# Side-chain edits in a minibinder against a Streptomyces lectin domain

The target is a ricin-type beta-trefoil lectin domain protein from Streptomyces.

Target sequence: MTRYLRAATALGAISLFGLGVTAAPASAAGFGPIKHSVTGKCIDVKGGSTQVHALILQWGCHGGSNQAWLKVPVSGGFQLLNQNSGLCLDISSNTAQVPNGTGLQLFGCDIAAVWQLKDPFGNAGQLQHVASGKCIDLESGSAADGARIQMWDCFTNNTNQIWTMPA

Starting binder sequence: MDLEEISPGVYRTRVNGKIVDITVLEQEDGTVWVILVFEARAKVKKVKAEPDKSLREYAEEILEEFLR

Here is the predicted structure of the unmutated complex.
């Protein structure tokens, strides 16, 4: 029952009720970058690969589809669908035991990892792998393009593990 | 098996009592994403938009494939 005013034009059109207009489905689709909280850089599929097992790294954000991810709600959490490849963010190991330092990859969404965001109040926090309890971690907090992204034990207040989800 | 449109471009049905949700996302570049979710899994298709094909028809196709 909260009323919202919403522009029907770029600047000032006002709609009072019933504005469930999804006139911009692409924007509402939620494909967008996942950015590191400190470096401001993106989770990137190396070389724009569309292949299963493609490597995942940090790279400067450039708006490309290989850096665009959609949060797909599933039972127990969500999957992260890569716009360029149609594949999902996964880990490079079995889900039962995931050693610290395990890499990330692209894999089919039918069996790829399920994630949760450990942030009770917003869209930024630790991206936790549900099956193993490990978190996506920027190795050594490196600001370099090409820096490794890995699975690691989740640590409170570890900014290496804080990511901002797409809007 | 009937698909209920539960929001624009999002369709729901039940298979053996369990929810199946299908999201059809049409992009400005002519790409259509068709995302079927069942339990902890997703089936994903990325296709070109076809003339005379409704969002519901994309949802029906991926459901039929899932049920095969």

All structures and binding outcomes here are computed predictions, and none has been measured experimentally.

1. A42Y/V44A edits the binder's fifth strand, where Ala42 forms backbone hydrogen bonds with target Cys109 and Asp110, and Val44 rests against target Leu81 and Cys109. Predicted affinity is much lower, and the starting binder remains the working design. The complex is not modelled reliably. Tyrosine may crowd the paired backbones, or alanine may leave a hydrophobic gap.

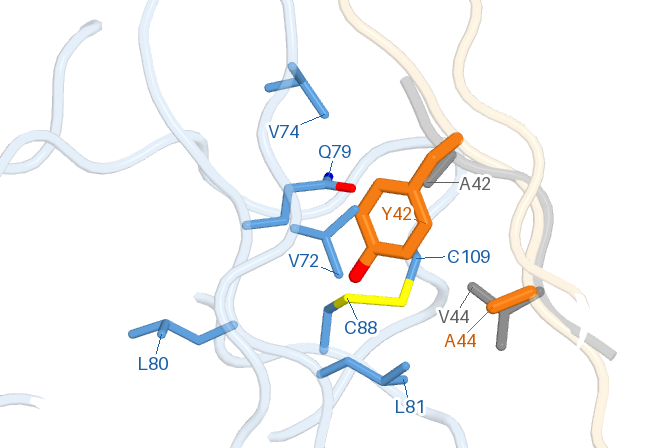
A42Y/V44A overlaid on the earlier pose near target Gln79, Leu81 and Cys109, with old side chains gray, new ones orange and target residues blue. The close-ups each come from a single predicted structure, whose polar contacts are dashed; some don't hold up in repeat predictions, and the text doesn't count them.

2. W33V/V37I alters the fourth strand. Binder Trp33 covers target Phe31, Leu81, Gln83 and Gly86, while Val37 meets target Val74. The design has far lower predicted affinity and no dependable placement. Losing the broad aromatic ring is a plausible cause, although the larger side chain at 37 could contribute.

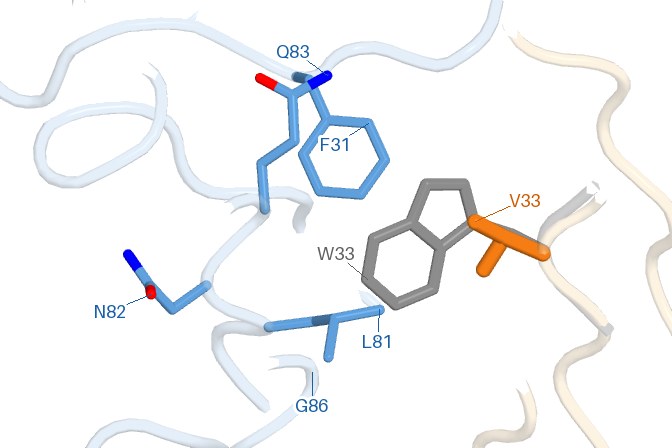
W33V overlaid on the earlier pose near target Phe31, Leu81 and Gln83.

3. V37L/A40L replaces binder Val37, which touches target Val74, and the loop residue Ala40, which touches target Ser75. Predicted affinity falls sharply, leaving the binding geometry uncertain. Both edits add bulk beside the same target loop, which may lack room for one or both.

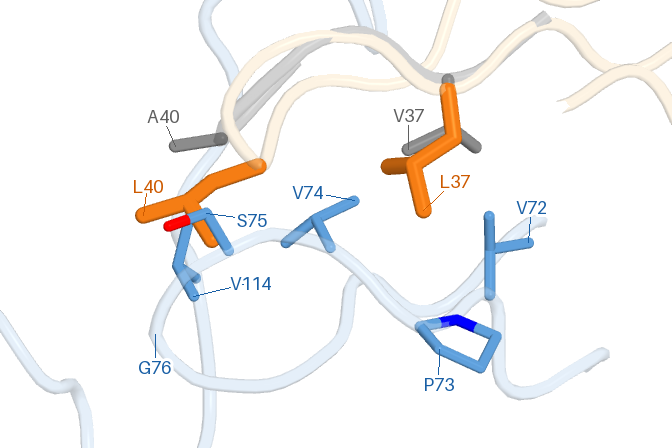
V37L/A40L overlaid on the earlier pose near target Val74 and Ser75.

4. V44Q puts an amide in place of the binder valine lying against target Leu81 and Cys109. This edit alone gives much lower predicted affinity, with no well-defined complex. The patch probably suits a compact, nonpolar side chain, since glutamine would shed water there without an obvious hydrogen-bond partner.

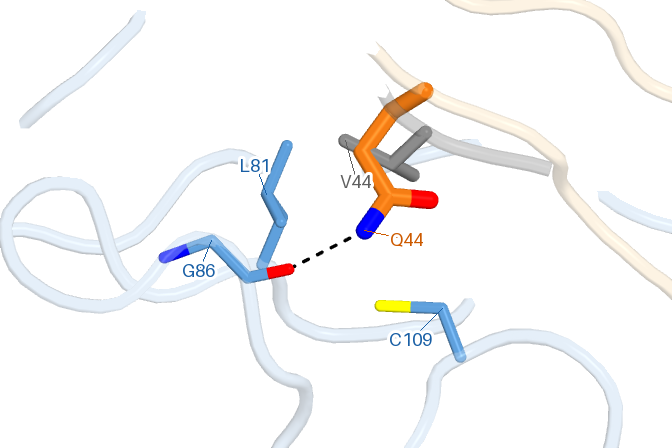
V44Q with target Leu81, Gly86 and Cys109.

5. I35Y/E39D changes binder Ile35, in contact with target Val72 and Leu81, and Glu39, whose backbone bonds to that of target Ser75. Predicted affinity is far lower, and the binder cannot be placed with confidence. Tyrosine may be too large for this aliphatic patch, but an effect of aspartate on the binder's loop cannot be excluded.

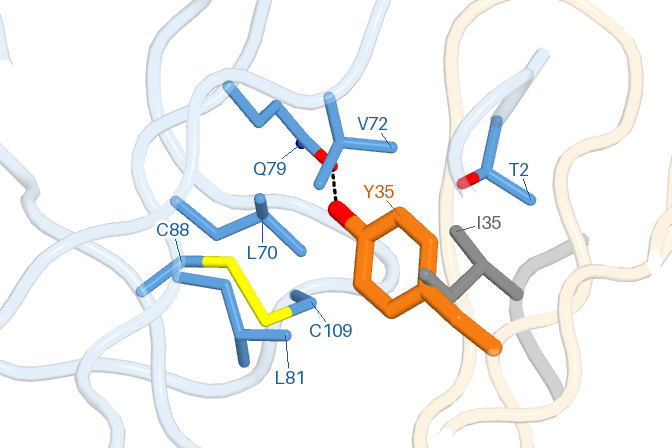
I35Y with target Leu70, Val72 and Leu81.

6. Q27V/A42K pairs an edit at binder Gln27, which only grazes target Ala29, Phe31 and Gln83, with one at Ala42, backbone-bonded to target Cys109 and Asp110. The result is a large drop in predicted affinity and an unresolved pose. As in design 1, a large residue at 42 may obstruct backbone pairing, though neither design tests this alone.

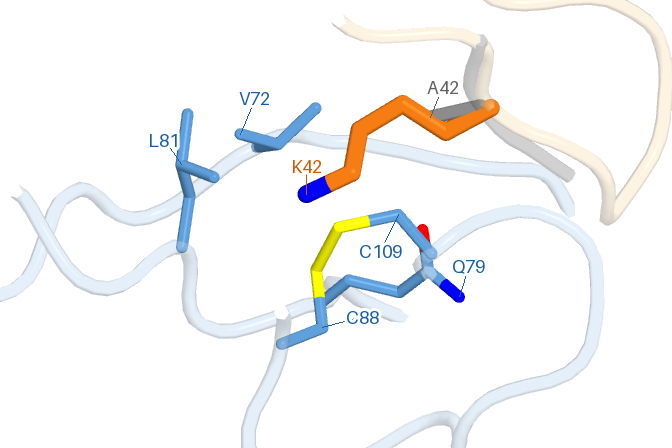
A42K overlaid on the earlier pose near target Val72, Gln79 and Cys109.

7. E39A/A40M edits two binder loop residues that meet target Ser75, Glu39 through its backbone and Ala40 by packing. Predicted affinity is lower, so the working design is unchanged. In a shifted pose, Ala39 keeps the backbone bond, Met40 touches target Ser75 and Val114, and the backbone of binder Ala42 gains a bond to target Gln79. These added contacts do not explain the decline.

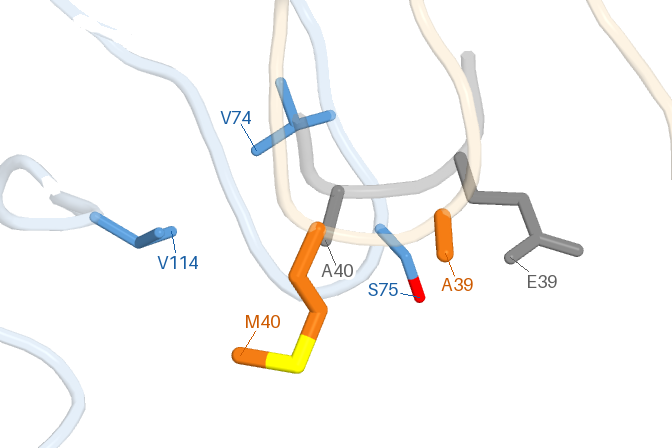
E39A/A40M with target Val74, Ser75 and Val114.

8. E26D/A40I shortens binder Glu26, which brushes target Pro25 from the third strand, and enlarges Ala40 beside target Ser75. Predicted affinity is much lower, without a trustworthy pose. Because Glu26 makes so little contact, the likelier cause is isoleucine, whose branching near the backbone may strain the loop.

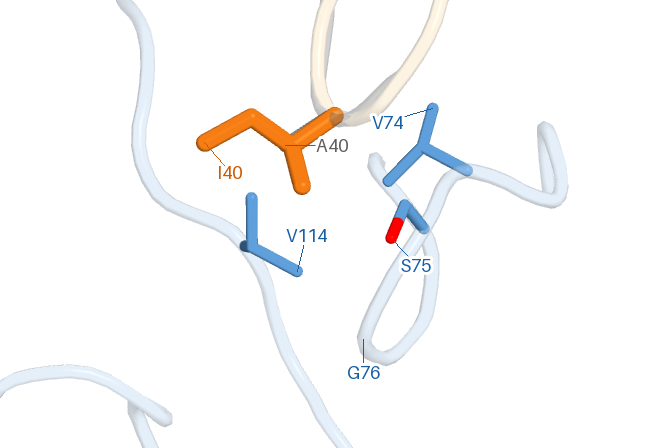
A40I overlaid on the earlier pose near target Val74, Ser75 and Val114.

9. A40G removes the binder methyl group that lies against target Ser75. Far lower predicted affinity follows, and the binder has no settled position. Bulk therefore cannot be the only concern at 40. Glycine gives up a contact and probably loosens the loop that pairs with Ser75.

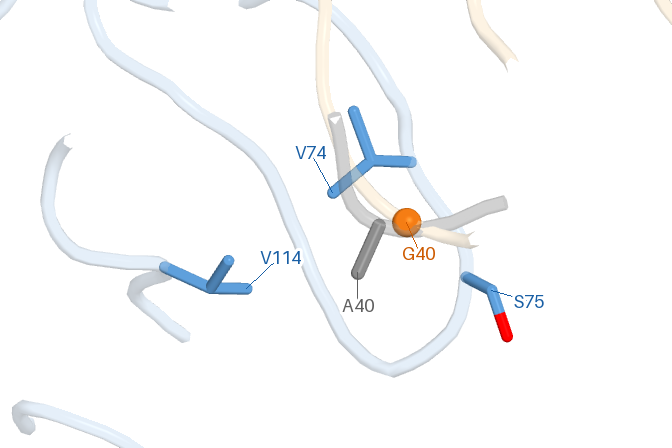
A40G with target Val74, Ser75 and Val114.

10. E39S/A42S introduces serine at two binder positions that bond through their backbones, Glu39 to target Ser75 and Ala42 to target Cys109 and Asp110. Predicted affinity is higher, and this becomes the working design. Those bonds persist, and Ser42 bonds to target Gln79 through both backbone and side chain. Binder Glu26 also gains a salt bridge to target Arg6. A small hydroxyl plausibly reaches Gln79 without crowding, although the gain cannot be assigned to either serine.

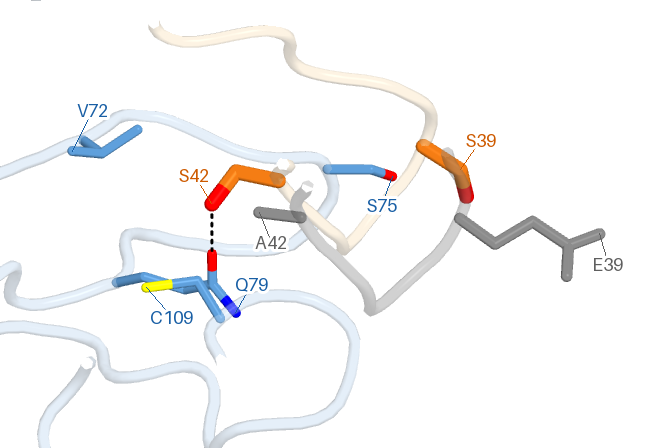
E39S/A42S with target Ser75, Gln79 and Cys109.

11. E28D shortens a binder loop residue that lightly touches target Arg3 and Tyr4. Predicted affinity is essentially unchanged, and design 10 remains the working design. The pose moves, Asp28 makes no persistent target contact, and the bridge from binder Glu26 to target Arg6 disappears. These peripheral contacts appear to contribute little.

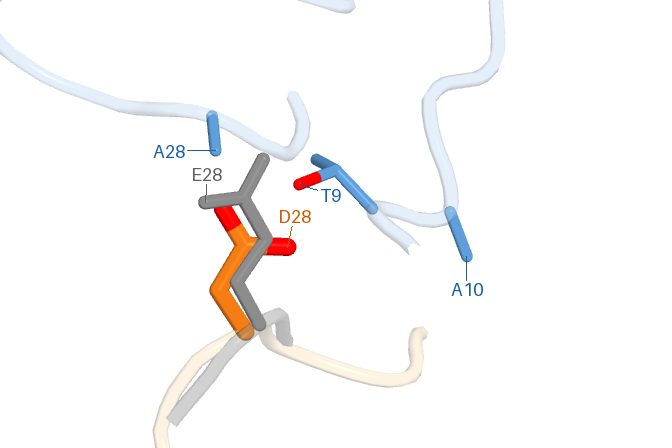
E28D near target Thr9, Ala10 and Ala28, with the previous binder overlaid on the new pose.

12. Q27N/K46T shortens two binder residues with marginal contacts, Gln27 near target Arg3, Phe31 and Gln83, and Lys46 near target Gln83 and Asn84. Predicted affinity drops steeply, and no reliable complex emerges. Side-chain reach may matter here, but such faint contacts do not account for so large a loss.

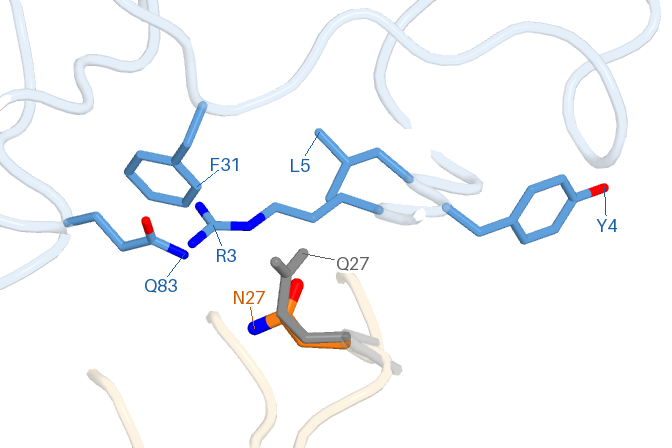
Q27N overlaid on the earlier pose near target Arg3, Phe31 and Gln83.

13. W33F substitutes a smaller ring for the binder tryptophan spanning target Phe31, Leu81, Gln83 and Gly86. Predicted affinity is much higher, and the edit joins both serines in the working design. Phe33 touches only target Phe31 and Gln83, and the pose shifts. Phenylalanine probably preserves aromatic packing while letting the binder settle more favorably, which suggests that fit matters more than coverage.

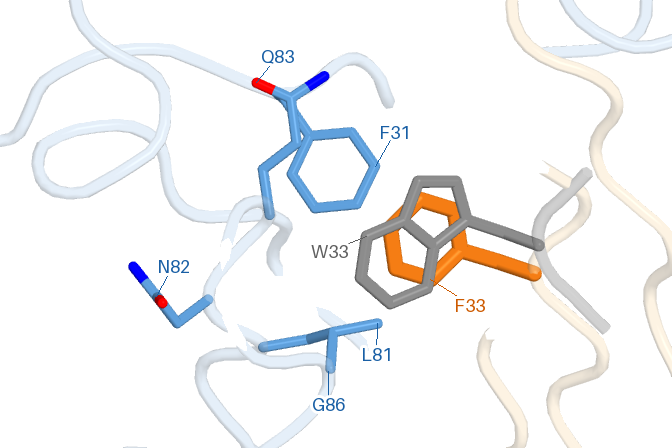
W33F with target Phe31, Leu81, Gln83 and Gly86.

14. F33P/Y58F replaces binder Phe33, against target Phe31 and Gln83, and Tyr58, a helix residue with no lasting target contact. The pair gives far lower predicted affinity and an indeterminate pose. Proline is the likelier cause, since it removes the aromatic ring and a backbone hydrogen-bond donor within a strand.

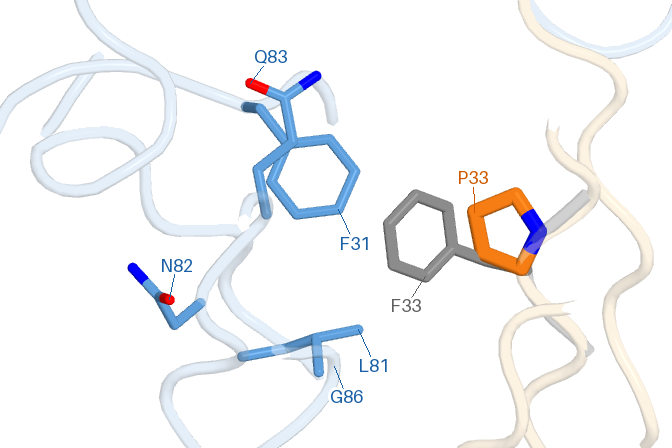
F33P overlaid on the earlier pose near target Phe31 and Gln83.

15. F33V exchanges the binder ring on target Phe31 and Gln83 for a small branched side chain. Predicted affinity is much lower, and the model finds no convincing placement. Valine suits strands and is hydrophobic, so the loss probably reflects the missing reach and flat surface of the ring, consistent with design 2.

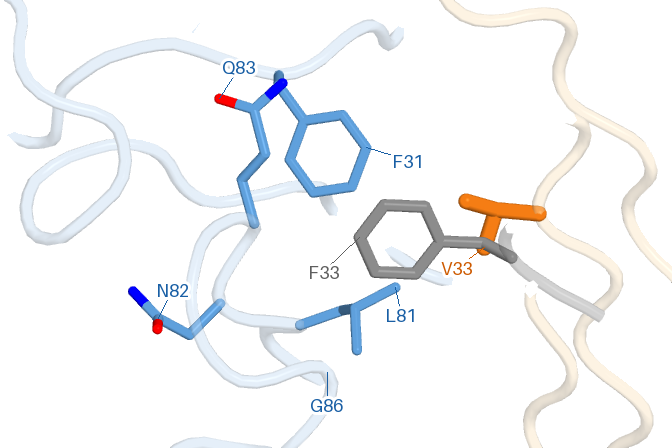
F33V with target Phe31, Leu81 and Gln83.

16. F33Y/K46R edits binder Phe33, on target Phe31 and Gln83, and Lys46, which now bonds to the backbones of target Gln83 and Asn84 and rests on Gly86. Predicted affinity is lower, and design 13 stays the working design. In the altered pose, Tyr33 keeps its packing and bonds to the Gln83 backbone, while binder Arg41 bonds to the backbone of target Asp110. Arg46 retains only the Gln83 bond. Its lost contacts, or the cost of burying a hydroxyl at 33, may outweigh the new bonds.

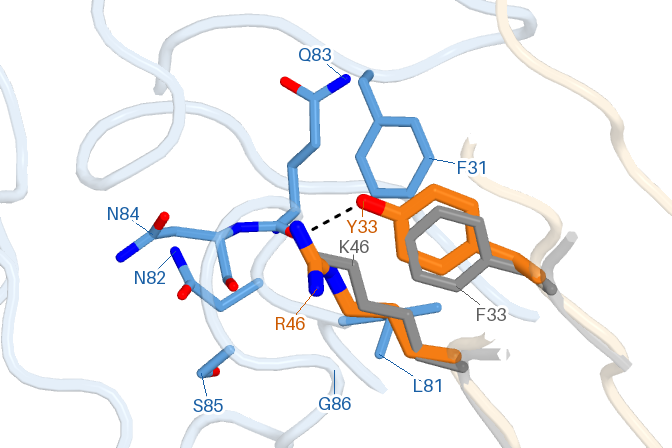
F33Y/K46R with target Phe31, Gln83, Asn84 and Gly86.

17. Q27M/A40D changes binder Gln27, now hydrogen-bonded to target Gln83, and Ala40, against target Ser75. The design has higher predicted affinity, and both edits are kept. With another shift in pose, Met27 lies against target Ala29 and Phe31, Asp40 still touches Ser75, and binder Arg41 reaches target Val114. Methionine plausibly suits this nonpolar surface, and a short polar residue may suit the loop, but their contributions are not separated.

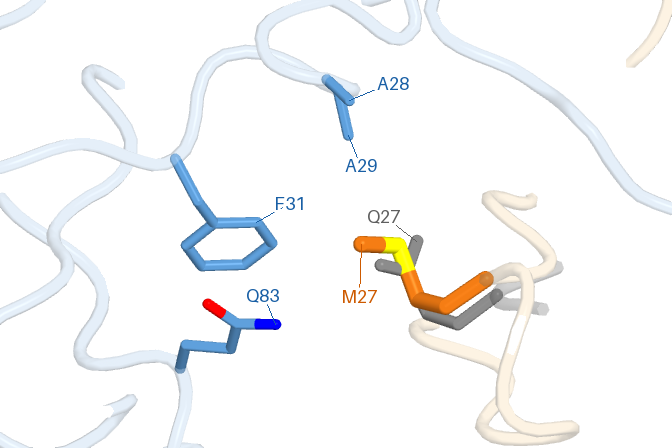
Q27M with target Ala28, Ala29, Phe31 and Gln83.

Design 17 is the best overall. It carries Q27M/W33F/E39S/A40D/A42S, with a confidently modelled interface and much higher predicted affinity than the starting binder.

Final binder sequence: MDLEEISPGVYRTRVNGKIVDITVLEMEDGTVFVILVFSDRSKVKKVKAEPDKSLREYAEEILEEFLR

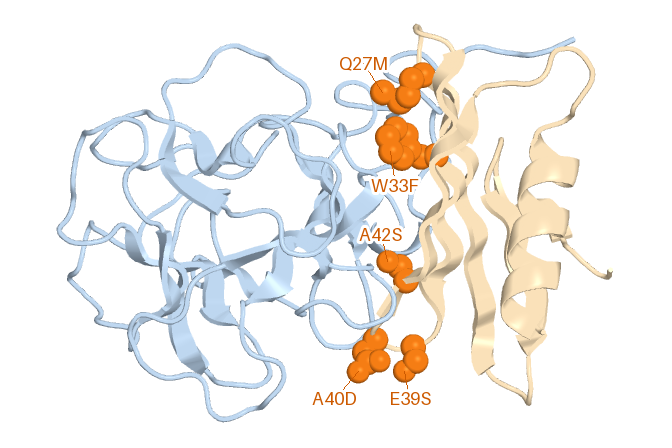
The final complex, with the target pale blue, the binder pale orange and side chains that differ from the start as orange spheres.

Against this target, the predictions favor compact hydrophobic packing alongside backbone hydrogen bonds. The clearest preference is for phenylalanine at binder position 33, facing target Phe31 and Gln83, where it outperforms both tryptophan and valine. The best design places Met27 on the same patch and keeps Ile35, Val37 and Val44 against target Leu81, Val74 and Cys109. Its Lys46 reaches the backbones of target Gln83 and Asn84, and Arg41 lies along target Asp110, Ile111 and Val114.

Short polar residues are favored where the backbones meet, although each was tested with a second edit. Binder Ser39 and Asp40 sit at target Ser75, and Ser42 bonds to target Gln79 and Asp110.

Single edits argue against valine at binder position 33, glycine at 40 and glutamine at 44. Paired edits, less decisively, disfavor proline at 33, large hydrophobic residues at 40, bulky residues at 35 or 42, and replacing Lys46. Added contacts do not by themselves ensure higher predicted affinity.